# Substitutions in a minibinder against ribosome-binding factor A

The target was ribosome-binding factor A from Lactococcus lactis subsp. cremoris.

Target sequence: MGNSFRSDRVAVEIQREINDILRNKVRDPRVQDVNITDVQLTGDLSQATVYYSLLSNLASDNEKAATALKKATGLFKSELAKRMTIFKIPDLTFAKDESVEYGSKIDEILTWA

Starting minibinder: SNEEERKQKTIYKLQDINNAITAMIKFYKKEAKEEGSKEAKEIAEKLEEIYHKIFELQKEIKQ

Computed backbone of the complex, before any changes:
């Protein structure tokens, strides 16, 4: 709890700012449906894993989004530098959030759909 | 149009809600695994159902 407060606060700020950058600065249609769900920082704040979700379940859409996010990394770092007061913007790596993969289990149990 | 802008703002708010739900799901899944809590597992499953409904609503708004 104690020694993680700063990294947790910075991670929340990065998540909020990247979502705002996606919504207001990125026009690539491949990331139109991307939502940043979590950010995890290393303890020294040098590296950030940025987790995202997509509205689409299609593997091709996931590949397109991953490519577009990687291409936009420079834009994200540049915009974060303008918006945040931290000493150095962490290196960003994007990963799909697999923590809420419920679609196939919902279909299997024949629930609310 | 103003309607399309309003729809997009609604989608962004639903995304923000689902981000909060995702954080709660992760918390309860960790508790279920570490403590063997059936109650935490059930809460996580119900939160996943709510997440999915909000996700589908985003698709409906977007067409």
């Amino acid at each position: 709890m104690g020694n993680s407060f700063r990294s947790d606060r910075v991670a929340v700020e990065i998540q909020r700012e990247i979502n705002d950058i996606l919504r207001n600065k990125v026009r690539d249609p491949r990331v139109q449906d991307v939502n940043i769900t979590d950010v995890q920082l290393t303890g020294d704040l040098s590296q950030a894993t940025v987790y995202y979700s997509l509205l689409s379940n299609l593997a091709s859409d996931n590949e397109k989004a991953a490519t577009a996010l990687k291409k936009a990394t420079g834009l994200f770092k540049s915009e974060l530098a303008k918006r945040m007061t931290i000493f150095k913007i962490p290196d960003l790596t994007f990963a799909k959030d697999e923590s809420v993969e419920y679609g196939s289990k919902i279909d299997e149990i024949l629930t609310w759909a | 149009s103003n309607e399309e802008e309003r729809k997009q703002k609604t989608i962004y708010k639903l995304q923000d809600i689902n981000n909060a739900i995702t954080a709660m799901i992760k918390f309860y899944k960790k508790e279920a695994k570490e403590e063997g809590s059936k109650e935490a597992k059930e809460i996580a499953e119900k939160l996943e159902e709510i997440y999915h409904k909000i996700f589908e609503l985003q698709k409906e708004i977007k067409q």

All structures here were computed, so every effect on binding is a prediction rather than a measurement.

## 1. E48W

E48W ranked far lower than the starting design, which remained the reference. On the binder's second helix, E48 had only grazed target Y102, yet with tryptophan there the complex could not be modelled reliably. The bulky ring may have been hard to accommodate, or the lost charge may have mattered, but so faint a contact did not settle the question.

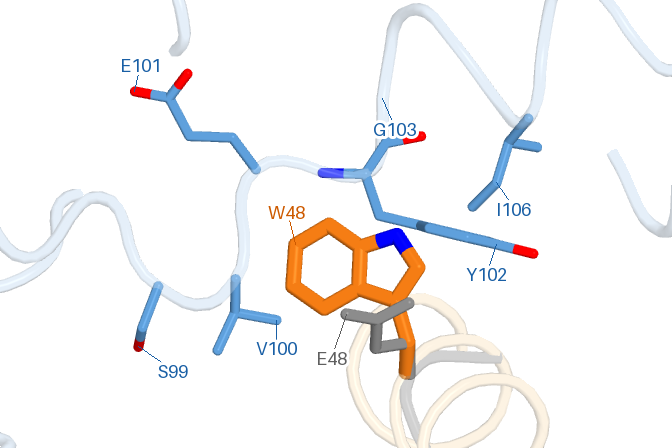
E48W overlaid on the reference pose, with the old side chain gray, the new one orange, and target S99, V100, E101, Y102, G103 and I106 blue. Each close-up shows one of several predicted models, with close polar atoms joined by dashes; the discussion ignores those that don't recur across predictions.

## 2. H52M

The calculation strongly disfavored H52M, also on the second helix. Binder H52 had made no consistent contact with the target, but the methionine variant had no dependable binding pose. The contacts did not explain this loss, and histidine stayed.

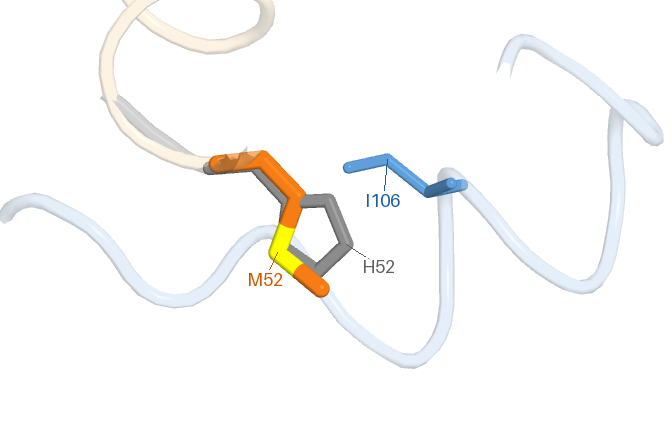
H52M superimposed on the reference pose, beside target I106.

## 3. Q15R

Predicted binding was much weaker with Q15R, on the binder's first helix. The glutamine had hydrogen-bonded to target R23 and rested against target N35, whereas the arginine variant could not be placed with confidence. Repulsion between the new positive charge and target R23 was a plausible cause.

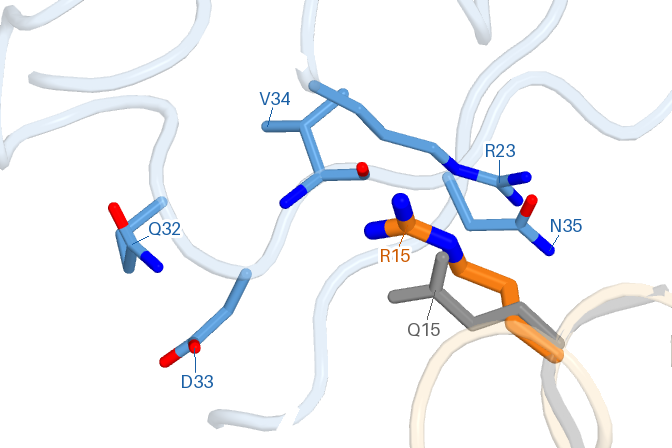
Q15R laid onto the reference pose, with target R23, Q32, D33, V34 and N35.

## 4. Q58I

Q58I ranked about level with the reference and was not kept. Glutamine and isoleucine both lay against target L55 from the second helix, and in the variant binder H52 also touched target Y102. A more hydrophobic partner for a leucine made chemical sense, but brought no evident advantage here.

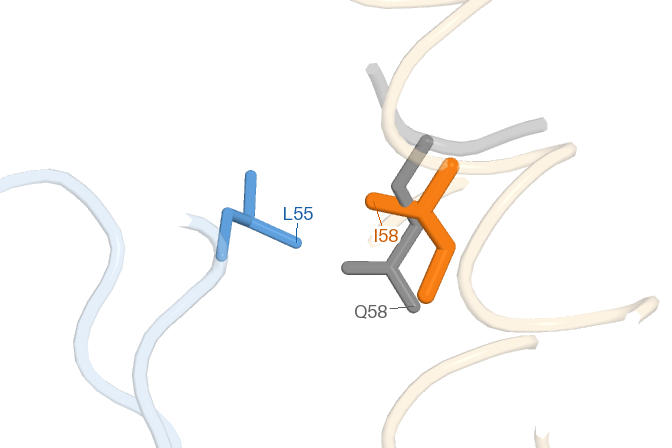
Q58I next to target L55.

## 5. Y12M

Y12M underperformed in silico by a wide margin. On the binder's first helix, Y12 had leaned against target R23, and methionine left the binding pose uncertain. Aromatic rings can stack against arginine's flat, positively charged guanidinium group, so a flexible chain without a ring was probably a poor substitute.

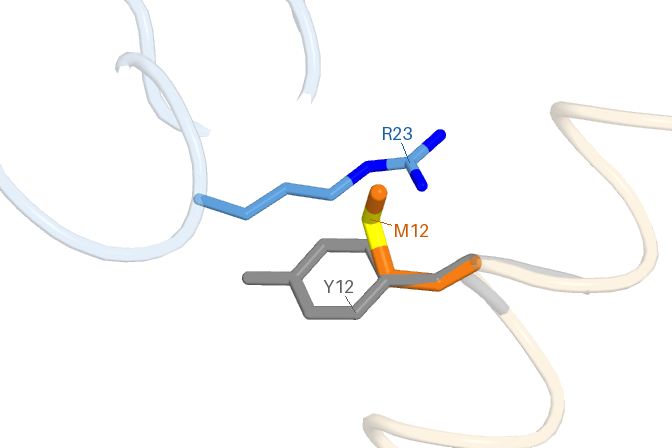
Y12M overlaid on the reference pose, alongside target R23.

## 6. N19M

With N19M, the design ranked lower. Binder N19, on the first helix, had formed hydrogen bonds with target N35 and the backbone of target I36. Methionine has no amide to reproduce that pairing, which may be why the variant had no well-defined pose. The starting design was still the reference.

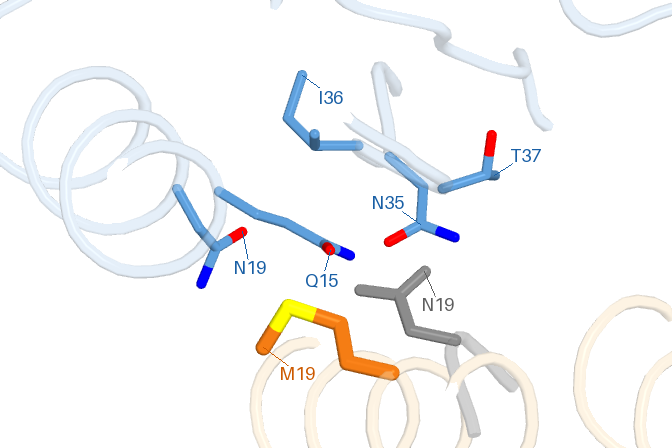
Binder substitution N19M among the target's Q15, N19, N35, I36 and T37.

## 7. Y12W

Predicted binding was stronger with Y12W, and this variant became the reference. Tryptophan sat against target R23, just as tyrosine had. With the partner unchanged, the likely benefit was the broader indole face presented to the arginine, a reading that also fitted the poor result for methionine at this position.

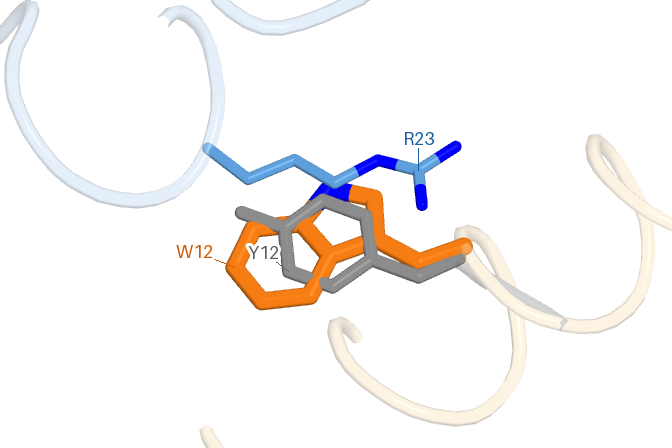
Y12W beside target R23.

## 8. T22Y

T22Y outperformed the reference in silico and was carried forward, giving Y12W+T22Y. The short threonine on the first helix had made no lasting contact with the target. Tyrosine reached across to lie against target T37 and V100 and to form hydrogen bonds with target D97 and S99. Its nonpolar ring and polar tip appeared to suit a patch offering both kinds of partner.

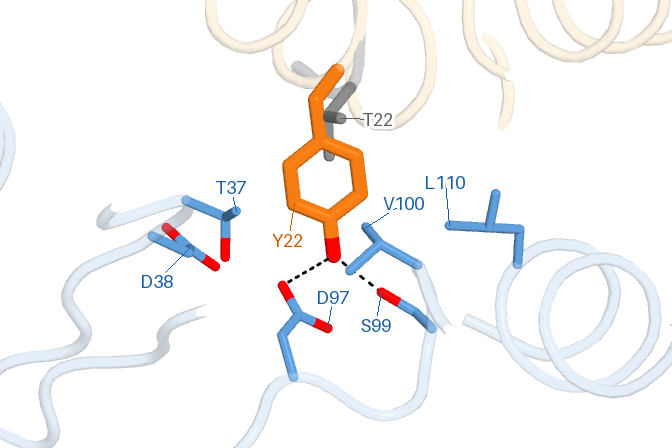
T22Y with target T37, D38, D97, S99, V100 and L110.

## 9. F55Y

F55Y left predicted binding essentially unchanged, so phenylalanine was retained. On the second helix, binder F55 had rested against target L54 and L55. Tyrosine preserved those contacts, added one with target V100 and hydrogen-bonded to the backbone of target L54.

Elsewhere, binder Y22 and I25 came against target I106, and binder K29 formed a hydrogen bond to that residue's backbone. However, Y22 lost its hydrogen bond to target S99 and its contact with target V100, so gains and losses may have cancelled.

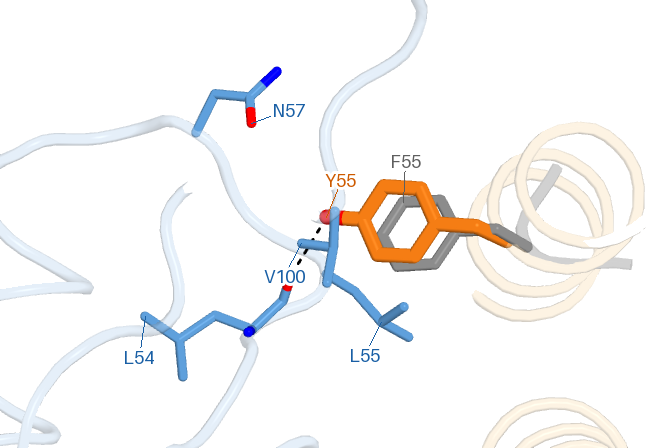
F55Y near target L54, L55, N57 and V100.

## 10. W12N

W12N was heavily disfavored by the calculation. It replaced the ring lying against target R23 with a small polar amide, and no trustworthy pose emerged. Together with the tyrosine and methionine results, this suggested that binder position 12 needed an aromatic surface. Tryptophan stayed in the reference.

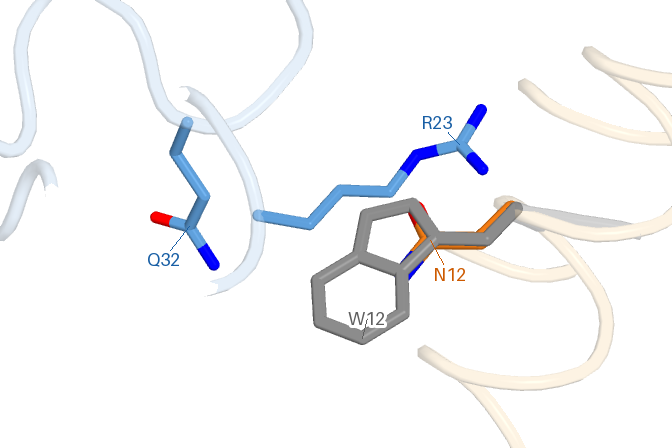
W12N superimposed on the reference pose, with target R23 and Q32.

## 11. N19I

The N19I variant ranked far lower than the reference. Isoleucine's side chain could not supply the hydrogen bonds that asparagine had made to target N35 and the I36 backbone, and the binder's placement became unreliable. Both hydrophobic replacements tried here had now fallen short, probably because they left those polar groups on the target without a partner.

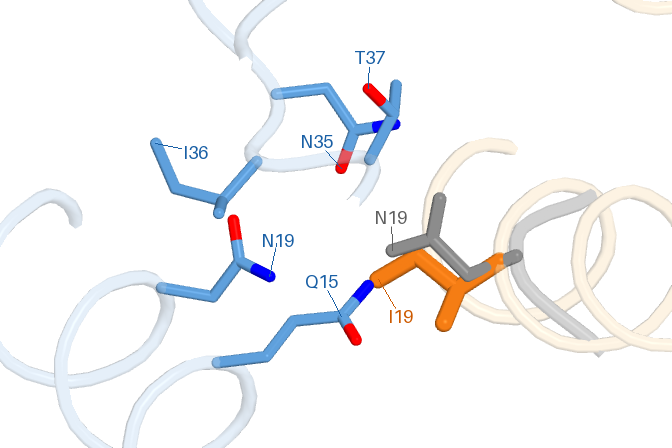
Binder substitution N19I with the target's Q15, N19, N35, I36 and T37.

## 12. Q15V

Q15V made predicted binding much weaker and was dropped. Valine still touched target N35 but lacked glutamine's hydrogen bond to target R23. The binder also shifted on the target, and its Y22 lost the hydrogen bond to target S99. Valine branches close to the backbone and is a relatively poor helix former, either of which could have disturbed how the first helix sat.

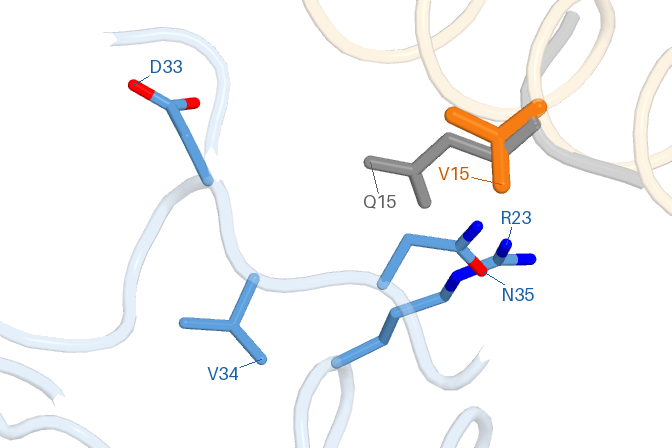
Q15V beside target R23, D33, V34 and N35.

## 13. Q15N

The calculation neither favored nor disfavored Q15N, and the reference kept glutamine. Like valine, asparagine stayed against target N35 without hydrogen-bonding to target R23. That bond therefore seemed dispensable, and valine's shape or helix preference became the likelier explanation for its large penalty.

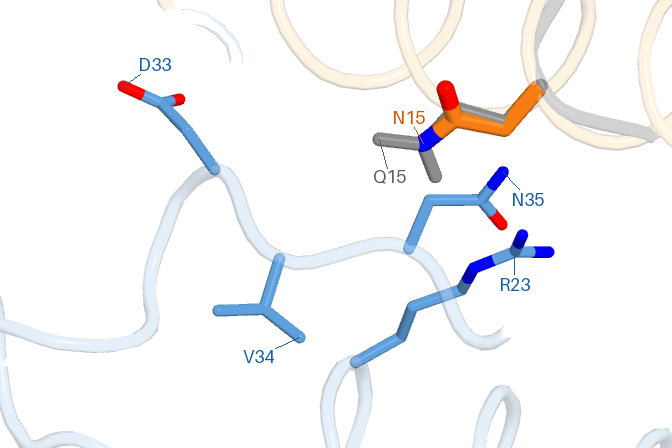
Q15N alongside target R23, D33, V34 and N35.

## 14. H52K

H52K performed about the same as the reference in silico and was not adopted. Neither histidine nor lysine held a steady contact with the target, although binder Q8 lost a hydrogen bond to target Q32 in the variant. Tolerance of lysine but not methionine hinted at a preference for polar residues here, with the caveat that the two were tried on different references.

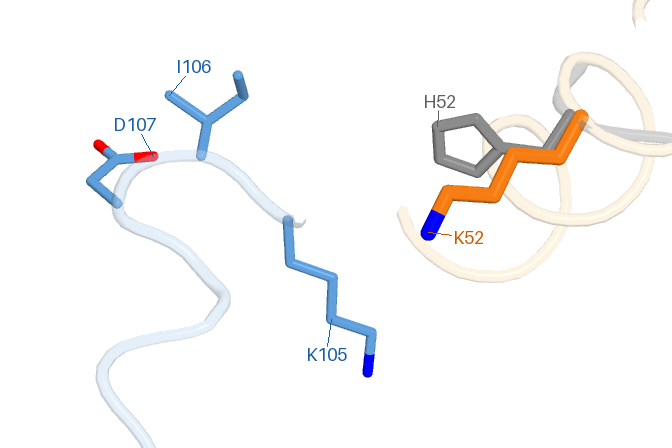
H52K with target K105, I106 and D107.

## 15. F55A

F55A underperformed in silico, leaving Y12W+T22Y as the reference. Where phenylalanine had pressed against target L54 and L55, alanine only brushed the latter. Since tyrosine had been tolerated, the loss was most simply read as too little side chain to cover these leucines.

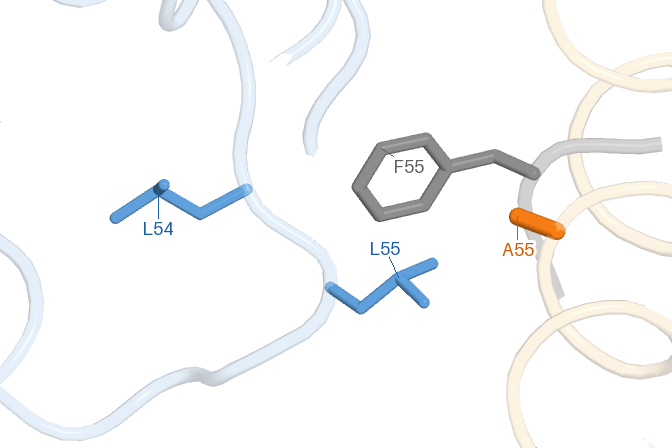
F55A next to target L54 and L55.

## 16. Q15M

Q15M was favored by the calculation and joined the reference. Methionine gave up the hydrogen bond to target R23, kept the contact with target N35 and extended its packing to target D33 and L55. New hydrogen bonds also appeared, from binder Q8 to target D33, binder W12 to the backbone of target Q32, and binder K62 to target Q32.

A long, unbranched, uncharged chain may have filled this space and helped the surrounding residues settle. That would fit the other variants here, since arginine added charge, valine added branching and asparagine offered no extra reach.

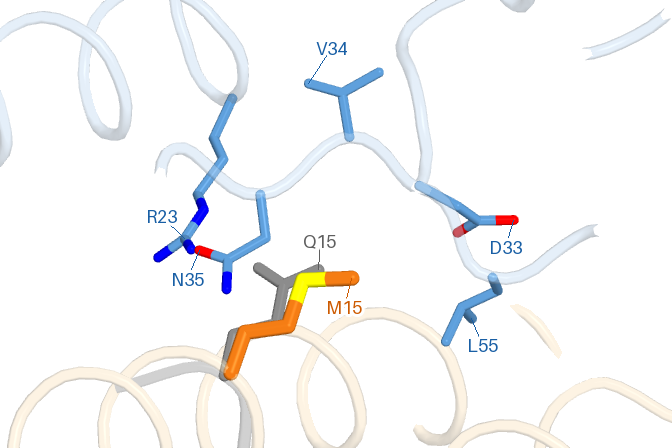
Q15M among target R23, D33, V34, N35 and L55.

## The best design and what this target wants

The best design was Y12W+T22Y+Q15M, which ranked far higher than the start and had a confidently predicted interface.

Final sequence: SNEEERKQKTIWKLMDINNAIYAMIKFYKKEAKEEGSKEAKEIAEKLEEIYHKIFELQKEIKQ

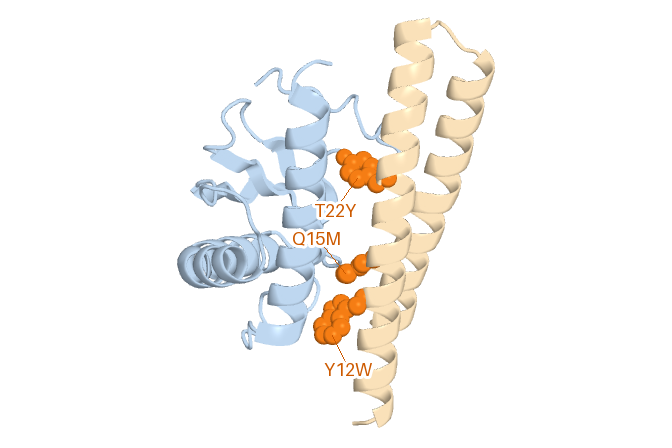
The whole final complex, with the target pale blue, the binder pale orange and the side chains changed by Y12W+T22Y+Q15M as orange spheres.

The predictions favored an interface carried mainly by the binder's first helix. Position 12 called for an aromatic ring against target R23, with tryptophan ahead of tyrosine. Position 15 did best with methionine lying across target D33, N35 and L55. At 19, the preference was for asparagine, hydrogen-bonded to target N35 and the I36 backbone. At 22 it was for tyrosine, which in the final model touched target T37 and I106 and hydrogen-bonded to target D97 and S99.

On the second helix, the calculation preferred a ring at 55, either phenylalanine or tyrosine, against target L55, while 58 accepted glutamine or isoleucine. The final model also held salt bridges from binder D16, K26, K29 and K62 to target R23, D38, D107 and D33, respectively, along with packing of binder I25 on target I106 and binder Y51 on target V100. Those binder positions were never varied, so their importance remained untested.

The predictions argued against removing the ring at binder position 12 or 55, putting arginine or valine at 15, or making 19 hydrophobic. They also disfavored tryptophan at 48 and methionine at 52, so a position with little or no target contact was not automatically free to change.